This site poses a problem of mixed chemistry: a mostly helical surface where acidic side chains lie beside a hydrophobic patch edged with basic residues. A binder has to cover the greasy part while finding partners for the polar groups it takes out of water. The target is a putative arylsulfate sulfotransferase-like protein from bacteria, and the binder is a nanobody.

Target sequence: MRKHSVKIAGHQTSITLEDEFWAALQSIARTRAQTINDLVTEIDEGRGDHNLSSALRVFVLKTIQGNAQ

Starting nanobody: QVQLQESGGGLVQPGSSLRLSCAASGFGFEDYSMHWVRQAPGKGPEWVSIISSDGILTNYATSVKGRFSISRDNPSKTLYLQMNSLRPEDSAVYYCARLVIDIGGDPTNIRFPYRGQGTQVTVSS

Modelled complex:
């Protein structure tokens, strides 16, 4: 699990994720033609009560589940 | 306050071209991916295209790929959609949008709370 620096809507912050989740986010961002910062920004705005790392893990899980069909 | 205003729609014949514009204000336009989303009568919203915040990465729905081109000008806070070879099935209200990924929601539902009033494109012979 590693700390990753991200820029969310012009604001620098950091997130801590397992390497597998970070790699999956990078792959999803490439498929969507987004930078990872842009993707994280869109997730951050819709995370509700989740902290950001939890929202990112849930997003990865739902994306993989949708792709497995 | 986020403001987006689409323009450039109209009534055109099949095979025509249109260029849509979107003026953005009230937020750091250069910090966000921007999207075009369209909605035809009686249908749910359809995602059309994305451009990354720096303007380098683009992608398109398969239905418009090769015909539509997205671009942005960050200094003027303007997003564009060049639509070529228009077809009747392209008829819709087109929205310039910032999307939100709703973690608790259905992934097939497009959420775009940050959008303008839309611009109507009608392709009819």
């Amino acid at each position: 699990m590693r700390k990753h620096s991200v820029k969310i809507a012009g604001h620098q912050t950091s997130i801590t994720l397992e390497d597998e989740f970070w790699a999956a986010l990078q792959s999803i961002a490439r498929t969507r033609a987004q930078t990872i910062n842009d993707l994280v920004t869109e997730i951050d705005e819709g995370r509700g009560d989740h902290n950001l790392s939890s929202a990112l893990r849930v997003f990865v899980l739902k994306t993989i589940q949708g792709n497995a069909q | 306050q986020v403001q987006l205003q689409e323009s450039g729609g109209g009534l055109v014949q099949p095979g025509s071209s249109l260029r849509l514009s979107c003026a953005a204000s009230g937020f750091g336009f250069e910090d966000y991916s921007m999207h075009w989303v369209r909605q035809a009568p009686g249908k749910g919203p359809e995602w059309v295209s994305i451009i990354s915040s720096d303007g380098i990465l683009t992608n398109y729905a398969t239905s418009v790929k090769g015909r539509f081109s997205i671009s942005r000008d960050n200094p003027s806070k303007t997003l564009y959609l060049q639509m070529n070879s228009l077809r009747p099935e392209d008829s819709a209200v087109y929205y310039c949008a910032r999307l939100v990924i709703d973690i608790g929601g259905d992934p097939t539902n497009i959420r775009f709370p940050y959008r303008g009033q839309g611009t109507q494109v009608t392709v009819s012979s």

All structures and shifts in binding described here are computed, and none has been measured. Numbering is sequential along each chain rather than by an antibody scheme. Each variant is built on and compared with the incumbent, the best design up to that point.

## Variant 1: D102G/I103H/N109G

With D102G/I103H/N109G in CDR3, predicted affinity is about unchanged. The binder's I103 lies against target I43, R47, A55, V58 and F59. Histidine keeps the main-chain hydrogen bond to target G46, loses the bond to K62, and rests against H50 and V58. Binder position 102 only grazes the target and 109 has no lasting contact, before or after. The contacts do not explain why this rearrangement costs nothing overall. The starting design remains the incumbent.

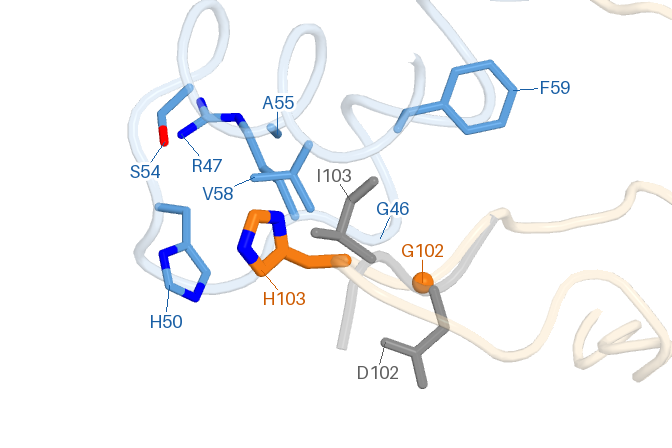
I103H and D102G near target G46, H50, V58 and F59, with old side chains in gray, new ones in orange and target residues in blue. Each close-up shows one of several predicted models, with close polar atoms joined by dashes; the text follows the consensus of the predictions, so the two can differ.

## Variant 2: D102N/T108S

The CDR3 pair D102N/T108S is predicted to be tolerated, without a gain, and is not kept. Asparagine removes a charge but skims target G46 just as aspartate does, and neither residue at binder position 108 settles against the target.

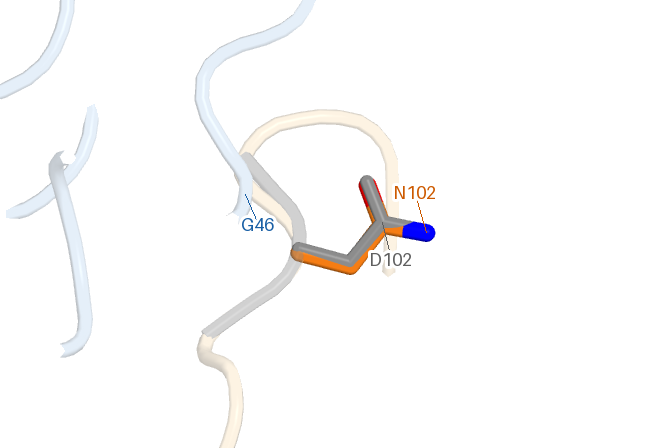
D102N beside target G46.

## Variant 3: I103P

I103P is predicted to boost binding and becomes the incumbent. Proline stays against target I43, R47, A55 and F59, but gives up V58 and the hydrogen bonds to G46 and K62. Contacts alone therefore do not account for the gain. Proline is compact and restricts the backbone, so it may fit the patch more easily or help hold CDR3 in a suitable shape.

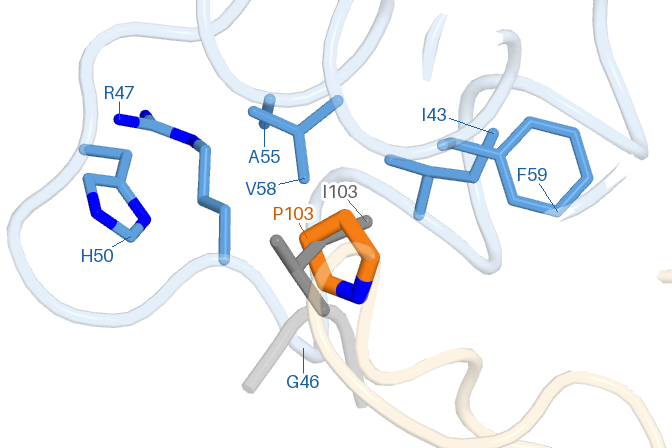
I103P among target I43, R47, A55, V58 and F59.

## Variant 4: D31T/L57I/Y114N

D31T/L57I/Y114N, with a change in each CDR, comes out far behind in the prediction. Threonine preserves the contact with target A9 and G10, while isoleucine keeps A33 but loses Q34. The binder's Y114 both leans on target E45 and hydrogen-bonds to it, and the shorter asparagine does neither. That loss is the likeliest cause, although it is not isolated here.

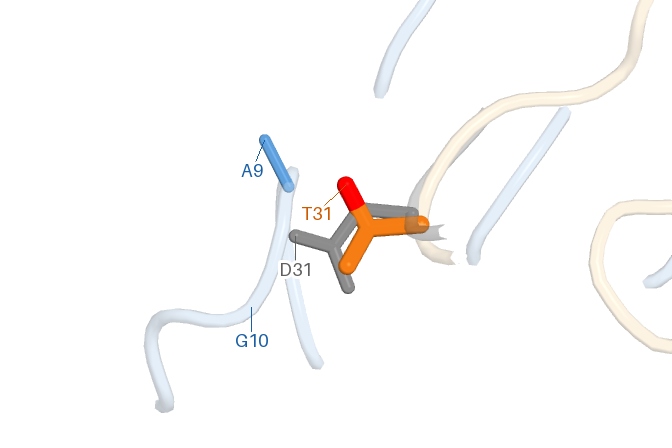
D31T next to target A9 and G10.

## Variant 5: S53Y

Predicted affinity decreases with S53Y in CDR2. Serine hydrogen-bonds to target D38 through both its backbone and its side chain. Tyrosine retains the backbone bond and lays its ring against target T35 and D38, but the side-chain bond disappears. A small, well-placed hydroxyl seems to be worth more at this carboxylate than extra contact surface.

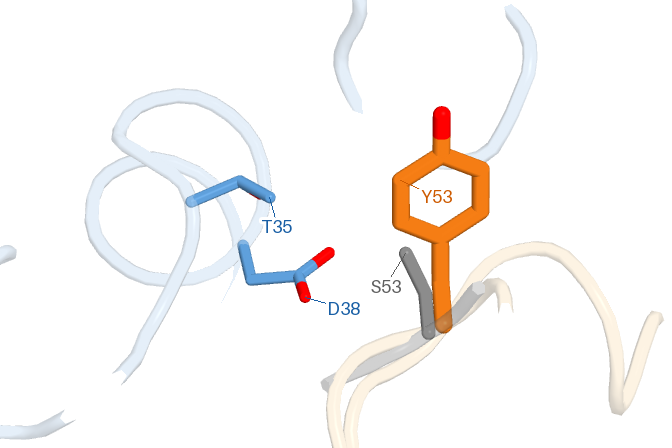
S53Y with target T35 and D38.

## Variant 6: P103L

The P103L variant is expected to be a much weaker binder. Leucine still meets target R47, A55 and F59, trades I43 for H50, and adds a backbone hydrogen bond to K62, which the binder's P107 now touches too. These contacts give no obvious reason for so large a drop. Possibly the longer side chain and freer backbone seat the loop less well.

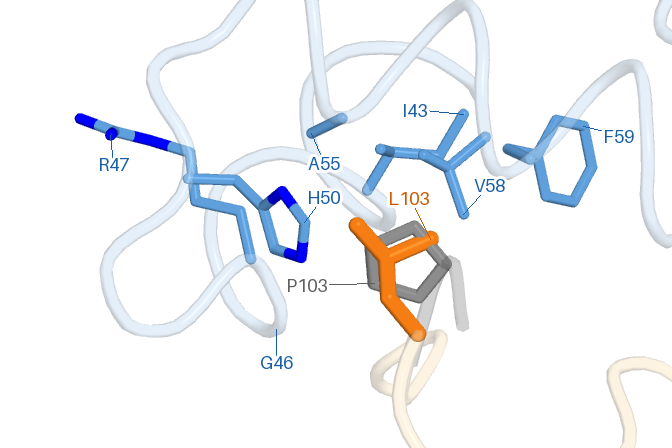
P103L among target I43, R47, H50, A55 and F59.

## Variant 7: I101E

I101E in CDR3 is predicted to be severely damaging. Glutamate keeps isoleucine's main-chain bond to target E42 and its contacts with E42, I43 and F59, and even forms a salt bridge with R32. However, it also puts a carboxylate close to that of E42, in partly hydrophobic surroundings. Repulsion and the cost of shedding water probably outweigh the new ion pair.

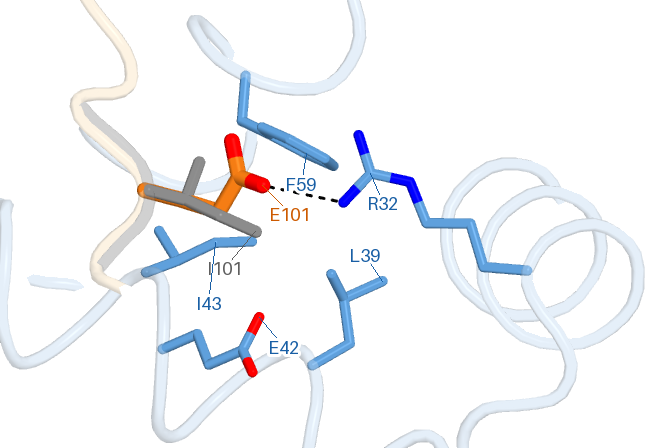
I101E with target R32, E42, I43 and F59.

## Variant 8: S33Y/P103A/Y114D

S33Y/P103A/Y114D is predicted to diminish binding greatly. The variant cannot be placed reliably on the target, so only the old contacts offer clues. In the incumbent, S33 of CDR1 hydrogen-bonds to target Q34 and D38, P103 covers the hydrophobic patch, and Y114 engages target E45. Tyrosine could crowd the first site and aspartate could repel E45, but the blame cannot be assigned to any one change.

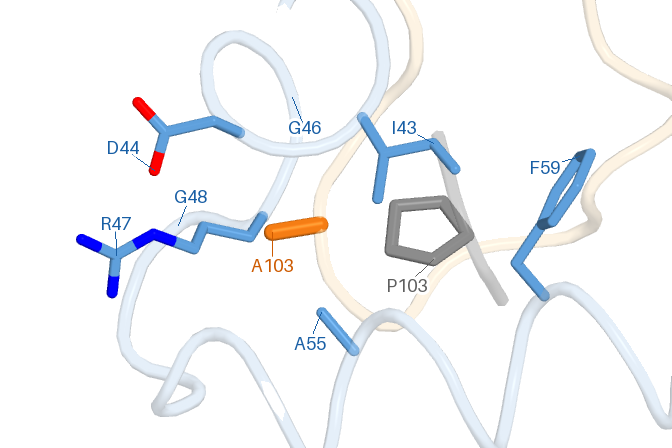
P103A, with the variant overlaid on the earlier design's pose, near target I43, R47, A55 and F59.

## Variant 9: P103H

In the prediction, P103H comes out behind. Histidine makes a main-chain bond to target G46 and picks up H50 and V58, while binder P107 reaches target K62. It leaves target I43 and F59, though, which suggests that a bulkier, polar ring suits this patch less well than proline. The tie in variant 1 is compatible with this, since that comparison is with isoleucine.

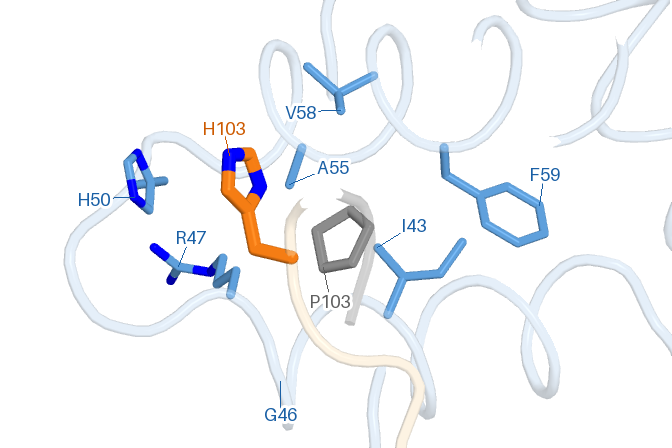
P103H among target I43, G46, H50, V58 and F59.

## Variant 10: L57Q/G104F

Predicted affinity increases with L57Q/G104F, and both changes join P103 in the incumbent. In CDR2, glutamine keeps leucine's contact with target A33 and replaces simple packing against Q34 with a hydrogen bond to its backbone. In CDR3, glycine only brushes target V58 and K62, whereas phenylalanine covers H50, A55 and V58 and bonds to K62 through its backbone. Either the polar bond or the added hydrophobic burial could supply the gain, and both may contribute.

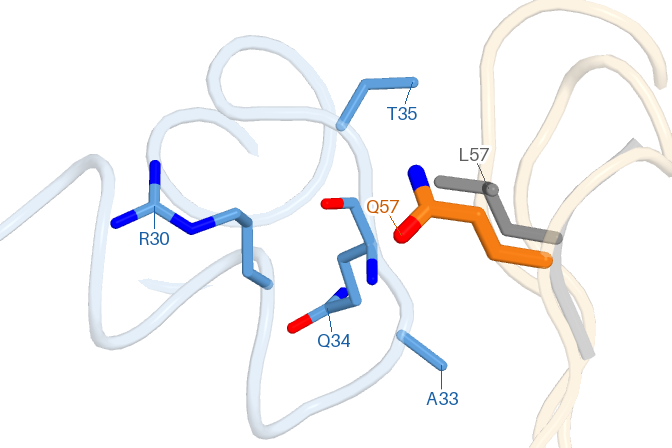
L57Q beside target A33, Q34 and T35.

## Variant 11: S53D/R98K/I101L

S53D/R98K/I101L sharply lowers predicted affinity. Aspartate loses serine's side-chain bond to target D38 and sets a negative charge beside it. The CDR3 changes look milder: lysine preserves the salt bridge with target E45, and leucine keeps isoleucine's contacts while adding target R32. Binder Y114, however, loses its hydrogen bond to E45. Repulsion at D38 is a plausible cause, perhaps compounded by this looser hold on E45.

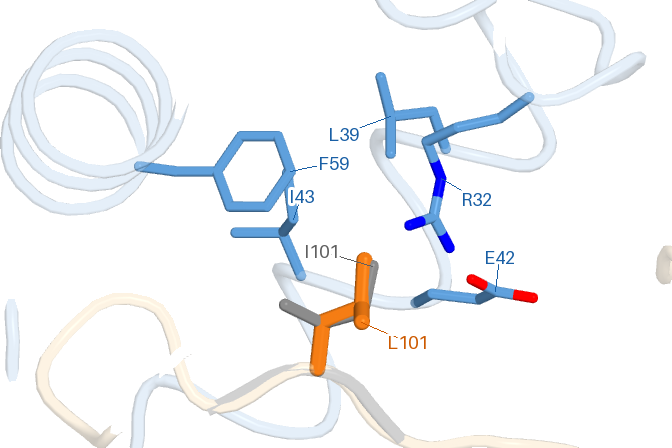
I101L with target R32, E42, I43 and F59.

## Variant 12: D31N

D31N in CDR1 is neutral in the prediction, so the incumbent stands. Both side chains rest against target A9 and G10. Those loop residues are uncharged, which may be why removing the binder's charge matters so little.

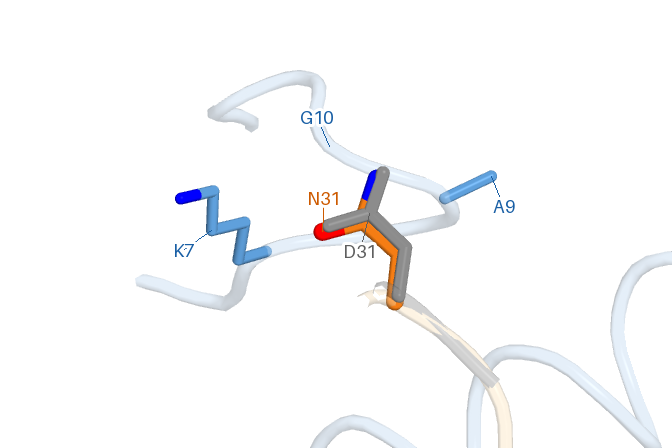
D31N near target K7, A9 and G10.

## Variant 13: L99A/P107R/N109R

The CDR3 combination L99A/P107R/N109R is predicted to be advantageous and is carried forward. R107 reaches target N67, where proline has no stable contact. Binder position 99 still only skims target E42, and 109 still has no regular partner.

Other parts of the binder shift too. S52 meets target Q34, and P103 exchanges target I43 and R47 for V58. The backbone of P103 gains a bond to target K62 as that of F104 loses one. The benefit may thus come from a reseated loop, with no single change clearly responsible.

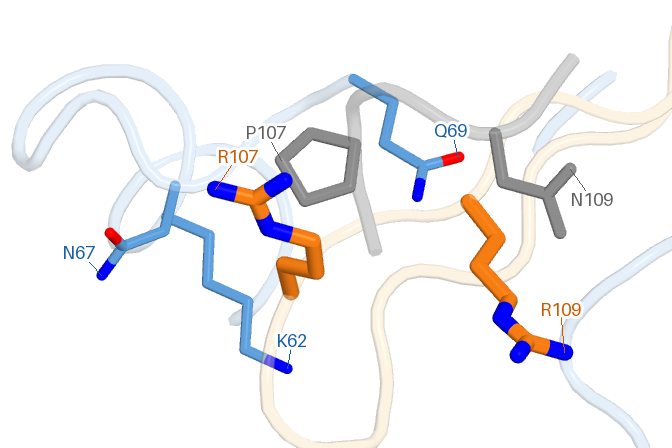
P107R and N109R, with the old binder overlaid on the new pose, near target K62, N67 and Q69.

## Variant 14: S53K/R107L

S53K/R107L is expected to give a far weaker binder. Lysine might seem a natural partner for target D38, but it forms no salt bridge in the model. It lies against D38 and keeps the backbone bond, while the bond from serine's hydroxyl is lost. Leucine, meanwhile, lets go of target N67 and hardly reaches K62. Either loss could matter, and the first echoes S53Y.

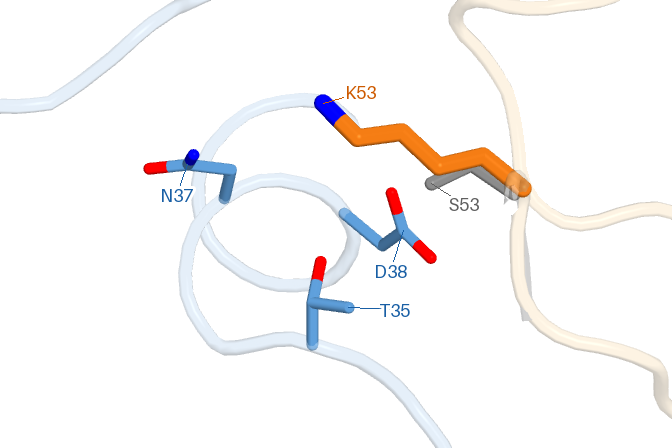
S53K beside target T35, N37 and D38.

## Variant 15: P103V

P103V comes out about level in the prediction, and proline stays. Valine retains target V58 and F59 and the backbone bond to K62. It loses target A55, and binder F104 slips off target R47, at no evident cost. At least in this version of the loop, a compact nonpolar side chain appears sufficient without proline's ring.

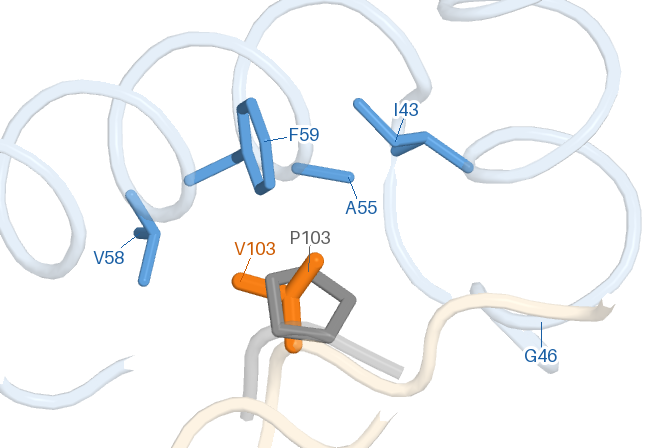
P103V near target A55, V58 and F59.

## Variant 16: Q57N/G105W/Y114R

Q57N/G105W/Y114R is predicted to diminish binding. Asparagine, shorter than glutamine, still touches target A33 but misses the backbone of Q34. Tryptophan adds nothing to the backbone bond that glycine already makes with target K62. Arginine replaces tyrosine's hydrogen bond and packing at target E45 with a salt bridge. Elsewhere, binder A99 gains contact with target E42, while S52 and F104 lose target Q34 and R47, respectively. The weakened grip on Q34 is one possible cause, but the changes cannot be separated.

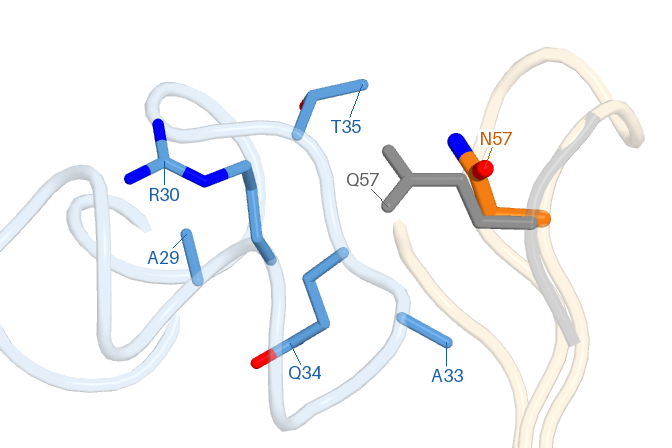
Q57N near target A33, Q34 and T35.

## The resulting design

The best design overall is variant 13, which carries L57Q/L99A/I103P/G104F/P107R/N109R. It is expected to be a much stronger binder than the starting nanobody, and its interface is modelled with confidence.

Final sequence: QVQLQESGGGLVQPGSSLRLSCAASGFGFEDYSMHWVRQAPGKGPEWVSIISSDGIQTNYATSVKGRFSISRDNPSKTLYLQMNSLRPEDSAVYYCARAVIDPFGDRTRIRFPYRGQGTQVTVSS

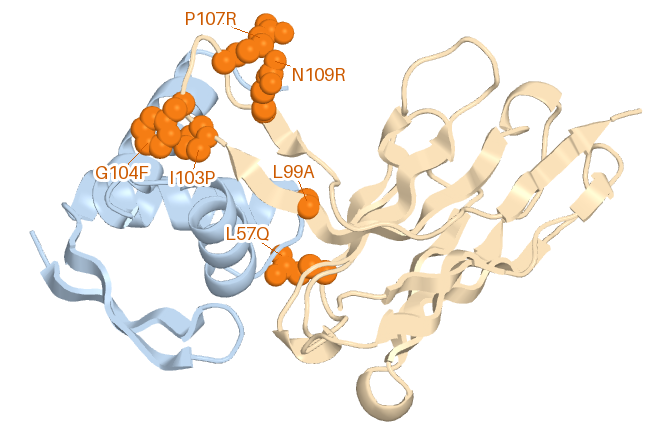
The whole final complex, with the target in pale blue, the binder in pale orange and the side chains that differ from the start as orange spheres.

Along the target's acidic helix, the predictions favor precisely placed hydrogen-bond donors. Binder S33 and S53 serve target D38, H35 serves E42, and R98 and Y114 share E45. Serine is preferred at binder position 53, where every replacement loses the side-chain bond. Tyrosine looks worth keeping at 114, although its replacements all come with other changes.

Over the hydrophobic patch, the predictions favor a nonpolar residue such as isoleucine at binder position 101, against target I43 and F59, and a compact proline or valine at 103. The favored design also has the aromatic F104 over target H50, A55 and V58, with Q57 reaching the backbone of target Q34 and R107 meeting target N67, though each of these arrives as part of a group. Binder positions 31 and 102 appear not to need their negative charge.

What the predictions discourage is an acidic side chain next to the target's carboxylates, a bulky replacement for the serines facing target D38, and leucine or histidine in place of the binder's P103. An added salt bridge is no assurance of better predicted binding here when it comes with a like-charge neighbor or lost hydrogen bonds.